The target was a FeoA domain protein from Thermoplasmata, a member of a family associated with ferrous iron uptake. The sequence used may represent just one domain of the protein.

Target sequence: MQSTTAASADRGIPISLAKAGECGTVVRITGDAGTRKFLTDLGFTVGAQVQAVTDVKGSKILAVRGSRIAVDSRMASKIYFRPE

The binder was a nanobody (VHH), numbered here sequentially along its chain, as is the target.

Starting design: QVQLVESGGGLVQAGGSLRLSCAASGRTSSILGVGWFRQAQGKEREFVATILRVDGSTYYTNSVKGRFTISRDDATNTVYLQMNSLKPEDTAIYYCAAGPVWNEDRYSQPSMYNYWGQGTQVTVSS

Co-folded model of the target and the binder:
């Protein structure tokens, strides 16, 4: 029972899968270097507190660093977070 | 792979009105925000207005509030900028911009937009 859960928890889940209202901590950003830089410049850095505020047609409004950011499902899938 | 085409620019007298259109084509499902920017000769490109697709929220630079209205038609993937009470200082090339990410604190920054049209000239004479 080596917990694949422990390895999965360290890797987090894509925030595209988060339920509305769910909070957590960013653990990983994926994608090419340009995408990663873009998302980290928006505030999605490892350790940042994040909340999935709403989910509308697969797009999400996220709260991070005191600011609301809307992302489409492709971008949301590149932000991994560990739910609280 | 989103293409944006502006139209509706032209020459108009001060006090007049114009309606700009921005037609989007390609993979438009990834567009969350559409905005208008303008660049007068010798000046930096500046934010005019933006509309967020998810909830329809609109934001404007202060100098155009009450005169300009941004709206959208999702059936045609077109965003409009209705410009009323035009002034000579509104003279500029107007650019449509769009992106798959929108930020409530940075919506006025051109770097938040991945796709840009080629621009349409608006000239307001006195």
């Amino acid at each position: 029972m080596q917990s694949t859960t422990a390895a999965s928890a360290d890797r987090g889940i894509p925030i595209s899968l988060a339920k509305a209202g769910e909070c957590g901590t960013v653990v990983r950003i994926t994608g090419d270097a340009g995408t990663r830089k873009f998302l980290t410049d928006l505030g999605f850095t490892v350790g940042a507190q994040v909340q999935a505020v709403t989910d509308v047609k697969g797009s999400k409004i996220l709260a991070v660093r005191g600011s609301r950011i809307a992302v489409d499902s492709r971008m949301a899938s590149k932000i991994y977070f560990r739910p609280e | 792979q989103v293409q944006l085409v502006e139209s509706g620019g032209g020459l108009v007298q001060a006090g007049g009105s114009l309606r700009l259109s921005c037609a989007a084509s390609g993979r438009t499902s990834s567009i969350l925000g559409v905005g208008w920017f303008r660049q007068a000769q010798g000046k930096e490109r500046e934010f005019v207005a933006t509309i967020l697709r998810v909830d329809g929220s609109t934001y404007y630079t202060n100098s155009v509030k009450g005169r300009f209205t941004i709206s959208r038609d999702d059936a045609t993937n077109t965003v409009y900028l209705q410009m009323n009470s035009l002034k000579p200082e509104d003279t500029a090339i107007y650019y449509c911009a769009a992106g798959p990410v929108w930020n409530e604190d940075r919506y006025s920054q051109p770097s938040m937009y991945n796709y840009w049209g080629q621009g349409t000239q608006v000239t307001v004479s006195s």

The site on the target combined helices, carrying F38, D41, L42, R74 and M75, with strands, carrying S59 and the stretch from S67 to D72. The nanobody approached it mainly through its third binding loop, CDR3, with a smaller share from CDR1 and CDR2. Every structure and outcome described here was predicted by computer, and none was measured.

Each candidate carried one or more swaps in the binder and was compared with the running best, initially the starting design.

## Candidate 1

With V101→L in CDR3, the modelled interface deteriorated. Valine had rested against the target's hydrophobic F38, L42, V71 and M75, whereas the leucine variant could not be placed on the target with confidence. Leucine is also hydrophobic, but it is longer and branches further from the backbone, so shape probably mattered here. Valine stayed.

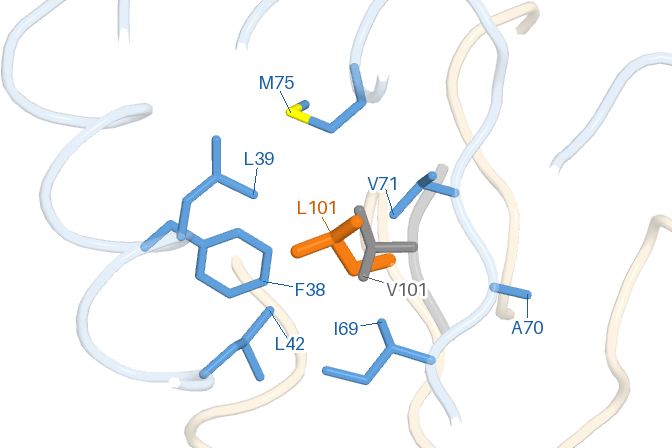
The binder's V101→L swap near target F38, L42, V71 and M75, with the old side chain gray, the new one orange and target residues blue. Only one of the repeated predictions is pictured each time, with dashes for its possible hydrogen bonds; the text goes by what most predictions agree on, which may be fewer bonds.

## Candidate 2

N114→F, late in CDR3, came out ahead in the prediction and became the running best. Asparagine had only grazed the target's F38, while phenylalanine packed against both F38 and M75. The binder's M112 also gained contact with F38, and its S30 formed a hydrogen bond to target D72. A broad nonpolar ring probably covered this hydrophobic helical surface better than a small polar amide.

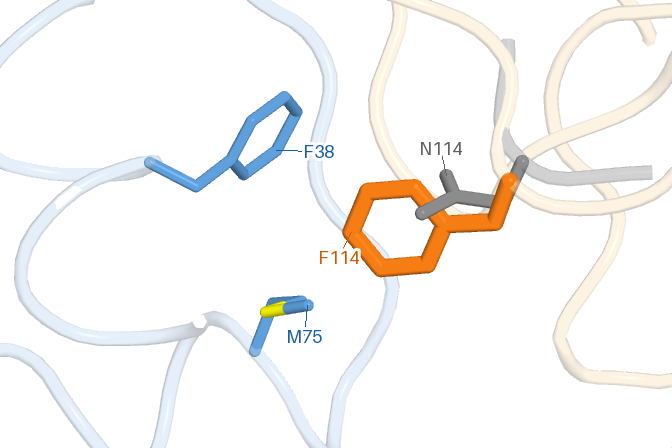
The binder's N114→F swap beside target F38 and M75.

## Candidate 3

F114→I fell behind in the prediction, and phenylalanine was retained. The ring had lain against target F38 and M75, but isoleucine gave no reliable binding geometry. Hydrophobicity alone appeared insufficient, perhaps because a shorter, branched side chain lacked the reach and flat face of the ring.

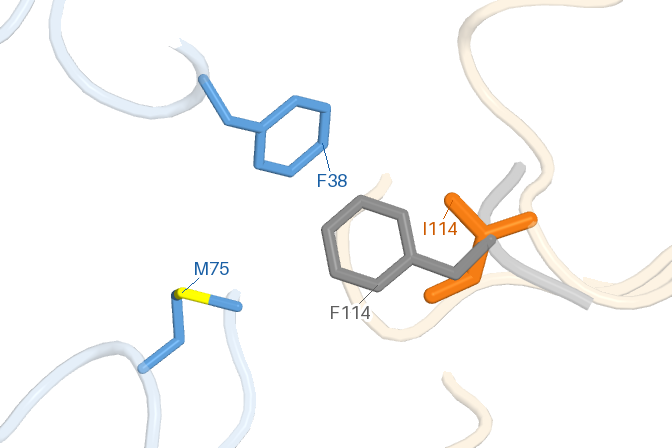
The binder's F114→I swap with target F38 and M75.

## Candidate 4

The paired CDR3 swaps V101→Y/N103→I made the modelled interface worse, and neither was kept. V101 had contacted target F38, V71 and M75, while N103 had packed against L42 and I69 and hydrogen-bonded to S67. The variant's placement was uncertain. Tyrosine may have crowded the space that held valine, and isoleucine has no side-chain group for hydrogen bonding, but their effects could not be separated.

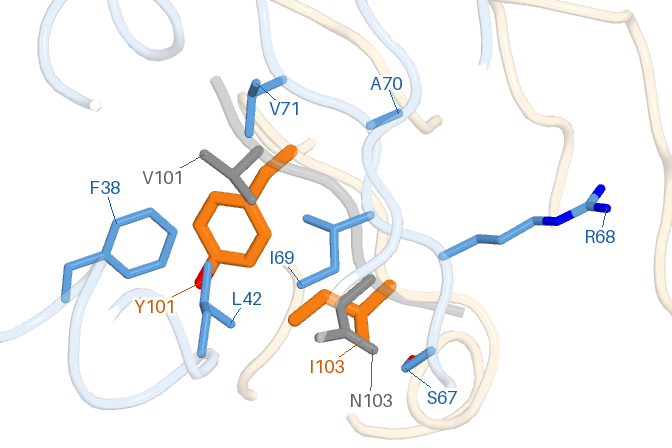
The binder's V101→Y/N103→I swaps among target F38, L42, V71 and residues S67 to A70.

## Candidate 5

After R106→L in CDR3, the modelled interface deteriorated, so arginine remained. It had donated a hydrogen bond to the backbone of target D41, in a helix. Leucine's side chain cannot do this, and no dependable complex was predicted. A long polar side chain may have suited this position better than a hydrophobic one.

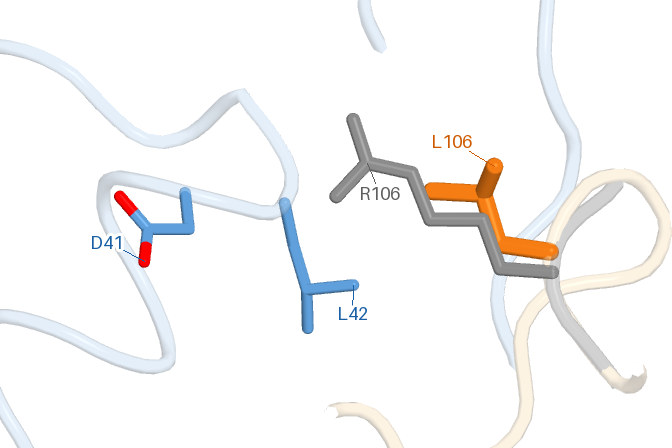
The binder's R106→L swap near target D41 and L42.

## Candidate 6

W102→S, in the middle of CDR3, came out far behind in the prediction and was discarded. W102 had formed a backbone-to-backbone hydrogen bond with A70 in a target strand. Serine has the same backbone groups, yet the variant found no convincing position on the target. The contacts alone did not explain this, although the large ring may have supported the loop's shape.

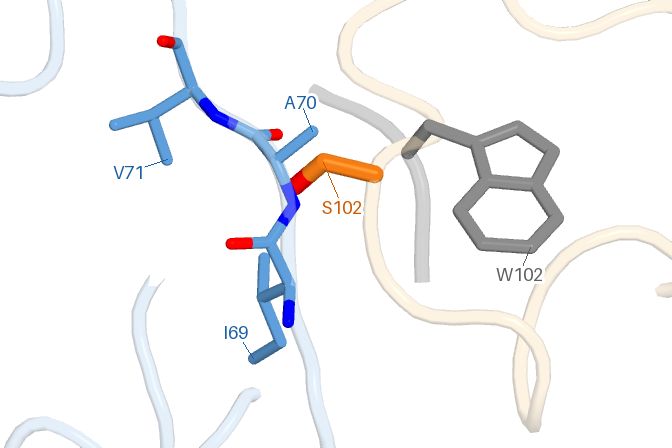
The binder's W102→S swap near target I69, A70 and V71, with the variant laid onto the earlier design's pose.

## Candidate 7

With W102→G, the modelled interface deteriorated sharply, and tryptophan again stayed. The backbone pairing with target A70 gave way to an uncertain complex. Glycine removes the side chain and lets the backbone adopt many more conformations, which plausibly made the loop harder to hold against the strand.

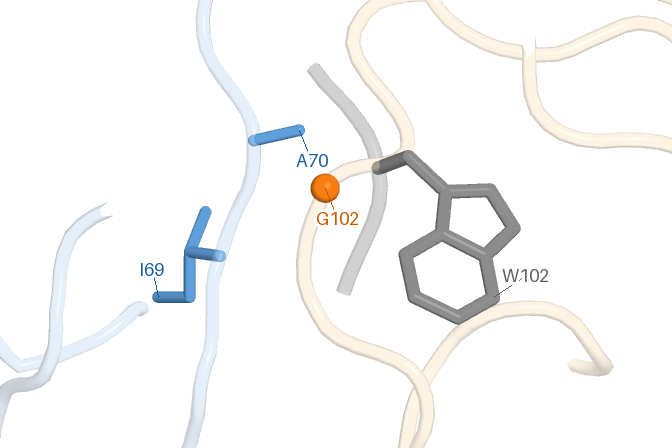
The binder's W102→G swap near target I69 and A70, with the variant superimposed on the earlier design's pose.

## Candidate 8

P100→L in CDR3 left the candidate far behind in the prediction, and it was dropped. Proline had packed against target M75 while its backbone hydrogen-bonded to that of D72. The leucine variant could not be positioned reliably. Proline's ring restricts backbone rotation, so it may have held this segment in a shape that served both contacts.

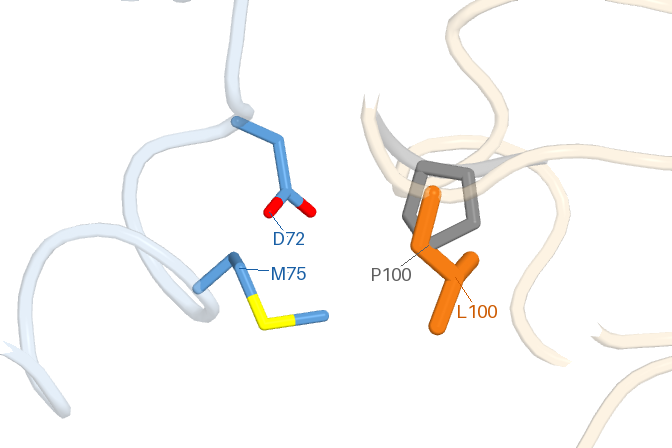
The binder's P100→L swap beside target D72 and M75.

## Candidate 9

L32→K, in CDR1, caused a large deterioration of the modelled interface, and leucine was kept. It had lain across the target's strands, touching S59, A70, V71 and D72. With lysine, no trustworthy arrangement emerged. Although target D72 offered an opposite charge, partly burying a charged group probably cost more than that attraction could repay.

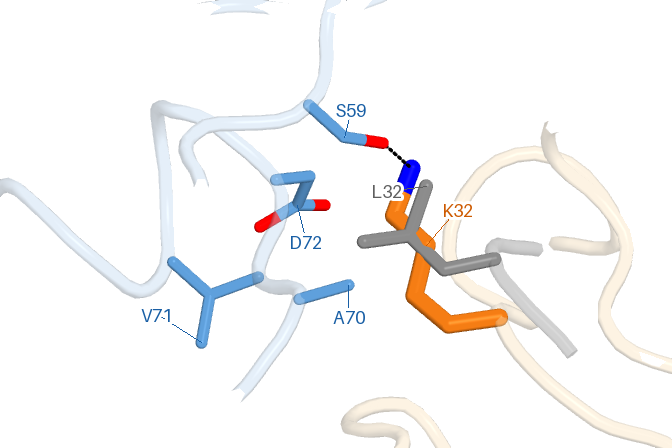
The binder's L32→K swap against target S59, A70, V71 and D72.

## Candidate 10

R27→I/E104→K, in CDR1 and CDR3 respectively, came out well behind in the prediction, and both swaps were rejected. R27 had sat near the like charge of target R74. E104 had engaged target R68 through a salt bridge, packing and hydrogen bonds to its backbone. The variant had no confidently predicted placement. Isoleucine removed one possible repulsion, while lysine would have turned an attraction into another. That reversal was a plausible cause, but neither swap was tested alone.

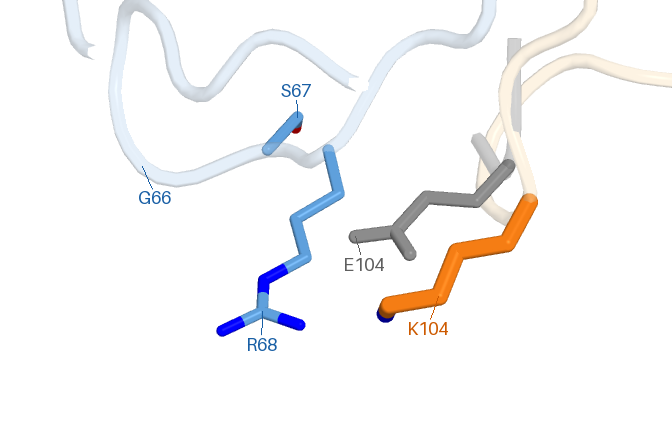
The binder's E104→K swap near target G66, S67 and R68.

## Candidate 11

The modelled interface deteriorated greatly with V101→M, so valine remained. Its packing against target F38, V71 and M75 was replaced by an unreliable prediction of the complex. Leucine, tyrosine (in a pair) and now methionine were all larger than valine, and all had come out behind. This suggested a tight space best filled by a compact side chain branched next to the backbone.

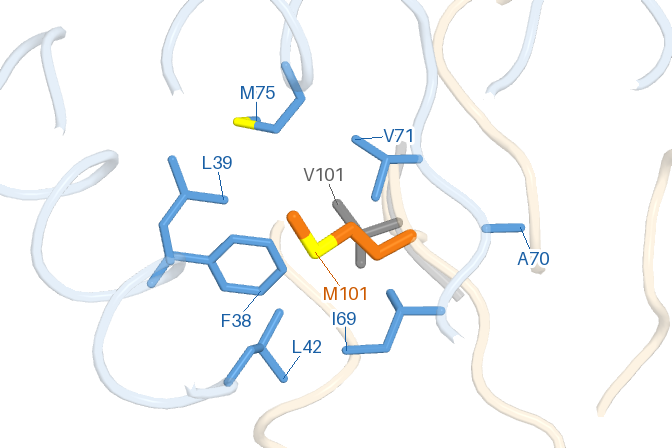
The binder's V101→M swap, surrounded by target F38, L39, L42, I69, A70, V71 and M75.

## Candidate 12

D105→S in CDR3 came out behind in the prediction and was not carried forward. Aspartate had hydrogen-bonded to target S67, whereas the shorter serine made no persistent target contact.

Other contacts shifted too. The binder's V54 and P100 gained packing against target K57 and F38 respectively, and N103 gained a hydrogen bond to the R68 backbone. However, binder L32 lost contact with D72, V101 lost M75, and E104 lost its backbone pairing with R68. Aspartate may therefore have helped seat the loop along the strand.

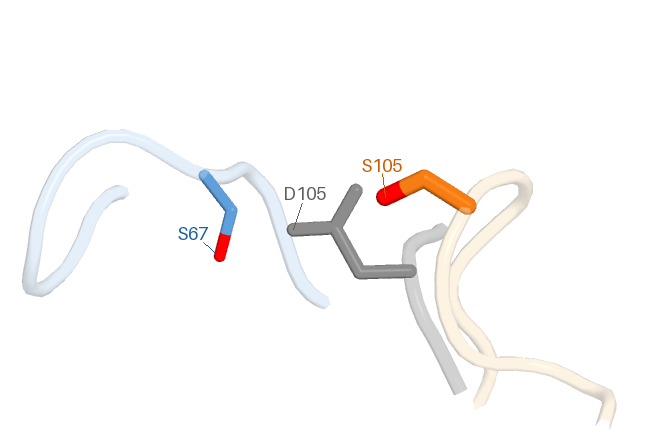
The binder's D105→S swap beside target S67.

## Candidate 13

With S111→G in CDR3, the modelled interface improved, and this candidate became the running best. Serine and glycine each only brushed target F38, so direct contacts did not account for the gain. Glycine may have allowed a more comfortable turn in the loop.

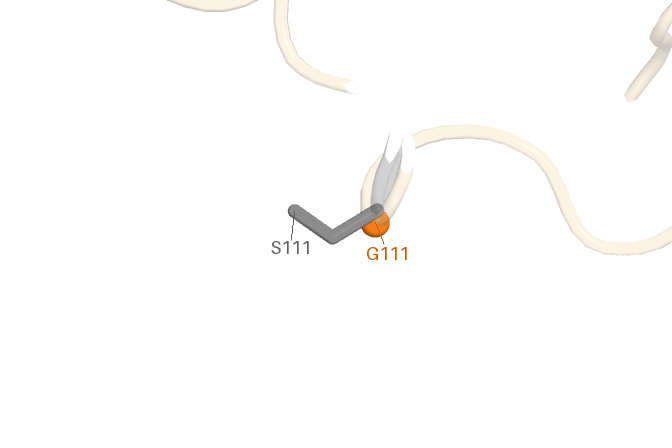
The binder's S111→G swap, with no target residue close enough to be drawn.

## Candidate 14

S57→R/W102→F, in CDR2 and CDR3 respectively, moved ahead in the prediction, and both swaps entered the running best. Neither serine nor arginine at binder position 57 made a lasting target contact, and F102 preserved tryptophan's backbone hydrogen bond with target A70. These contacts did not explain the gain, and neither swap could be credited alone. Position 102 evidently tolerated a smaller aromatic ring, at least alongside R57.

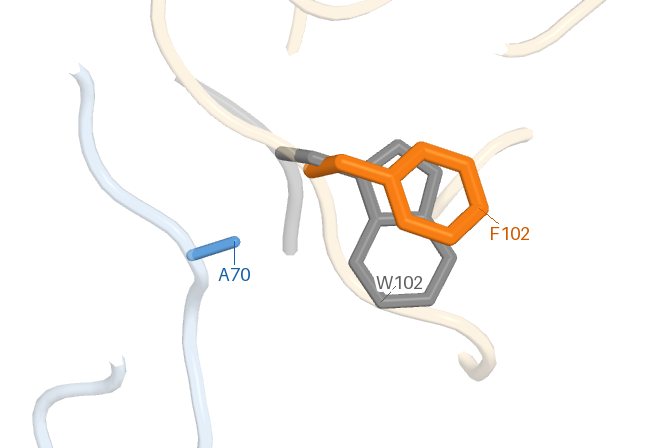
The binder's W102→F swap beside target A70.

## Candidate 15

G99→S in CDR3 improved the modelled interface and was adopted into the running best. Glycine had made no steady contact with the target, and serine only skimmed F38. The binder's F114, however, regained packing against target M75, which had lapsed in the preceding design. The benefit may have been indirect, with serine's more restricted backbone steadying the loop.

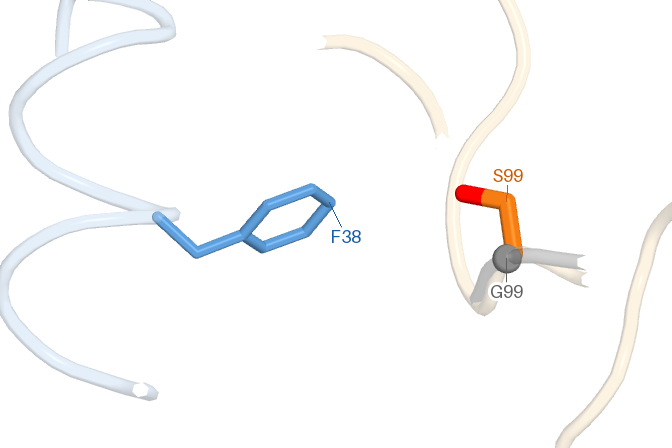
The binder's G99→S swap near target F38.

## Candidate 16

The CDR3 pair N103→R/F114→N came out far behind in the prediction and was set aside. N103 had hydrogen-bonded to the backbone of target R68, and F114 had covered G34, T35, F38 and M75. The variant could not be located on the target with confidence. Restoring asparagine at 114 removed a ring already shown to help, while arginine at 103 brought bulk and positive charge near target R68. Either swap, or both, could have been responsible.

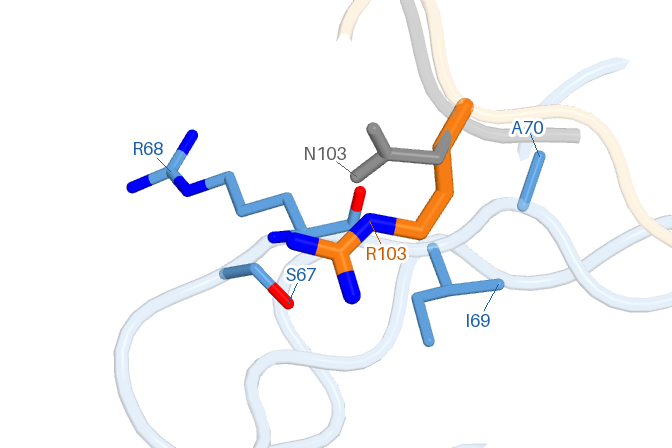
The binder's N103→R swap near target S67, R68, I69 and A70, with the variant laid onto the earlier design's pose.

## Candidate 17

Under F114→Q, the modelled interface deteriorated steeply, and phenylalanine stayed. The ring's packing against target G34, T35, F38 and M75 gave way to an uncertain placement. Glutamine is longer than asparagine but similarly polar. Together with the isoleucine result, this suggested that the helical patch favored a side chain that was both broad and nonpolar.

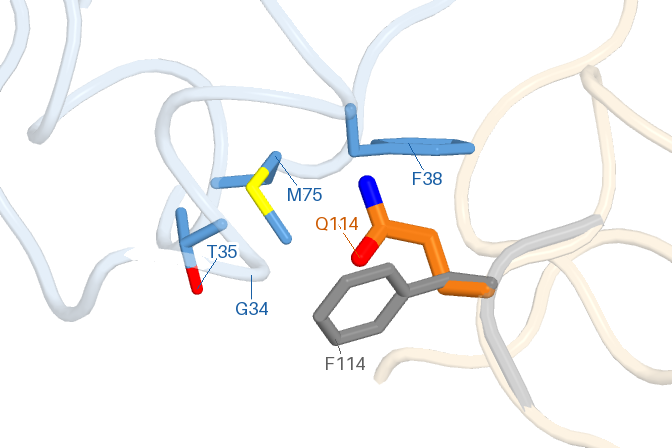
The binder's F114→Q swap near target G34, T35, F38 and M75, with the variant superimposed on the earlier design's pose.

## Candidate 18

F102→I fell far behind in the prediction and was rejected. Isoleucine kept the backbone hydrogen bond with target A70, but its neighbors shifted. The binder's V101 lost contact with target I69, and N103 exchanged its hydrogen bond to the R68 backbone for packing against I69. Binder S30 also came to rest against target D72.

The bond to A70 was thus not enough. Since serine and glycine had also fared poorly here, an aromatic ring at 102 probably helped to position the surrounding loop.

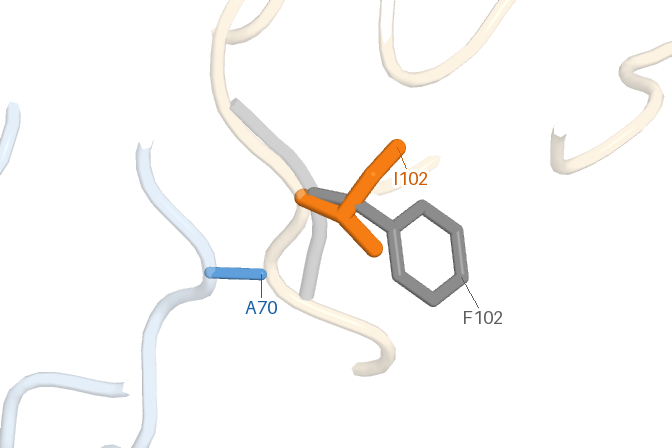
The binder's F102→I swap beside target A70.

## Candidate 19

With R106→P, the modelled interface deteriorated substantially, and arginine was retained. By this stage it only lightly touched target D41, L42, S67 and I69, and proline made no steady contact. The binder's F102 gained packing against target A70, but L32 lost S59 and N103 lost its hydrogen bond to the R68 backbone. Proline may have distorted the loop. As leucine had also come out behind, arginine's length or polarity probably mattered beyond its modest direct contacts.

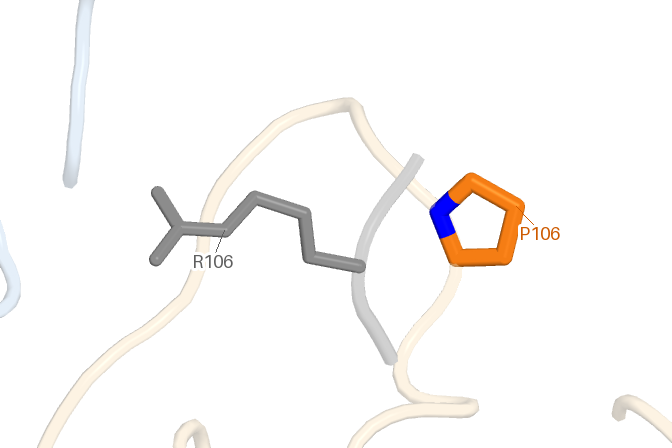
The binder's R106→P swap, with the old binder laid onto the new pose and no target residue near enough to be drawn.

## The best design

Candidate 15 was the overall best, carrying S57→R/G99→S/W102→F/S111→G/N114→F. It came out far ahead of the starting design in the prediction, and its interface was modelled with confidence.

Final design: QVQLVESGGGLVQAGGSLRLSCAASGRTSSILGVGWFRQAQGKEREFVATILRVDGRTYYTNSVKGRFTISRDDATNTVYLQMNSLKPEDTAIYYCAASPVFNEDRYSQPGMYFYWGQGTQVTVSS

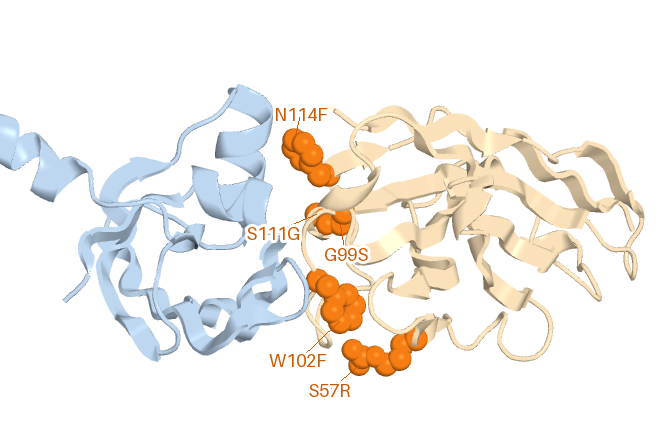
The whole final complex, with the target pale blue, the binder pale orange and side chains that differ from the start shown as orange spheres.

## What the target wanted

The predictions favored a binder that covered the target's hydrophobic helical face while hydrogen-bonding to the neighboring strand backbone. On the helical side, this called for an aromatic F114 over target G34, T35, F38 and M75, a rigid P100 against F38 and M75, and a compact V101 among F38, L42, I69 and V71. The binder's M112, which was never varied, added packing against L42.

Along the strand, binder P100 and F102 paired with the backbones of target D72 and A70, and N103 hydrogen-bonded to the backbone of R68. Position 102 did best with an aromatic ring, and nonpolar L32 covered target S59 and A70 to D72. The predictions also favored S99 and G111, probably for loop shape, while R57 was supported only together with F102. D105 and R106 were worth keeping, although neither was prominent in the final interface.

The predictions disfavored larger side chains at binder position 101, nonaromatic ones at 102 and 114, leucine at 100, lysine at 32, serine at 105, and leucine or proline at 106. Replacing N103 or reversing the charge of E104 also looked risky, though these swaps were tested only in pairs.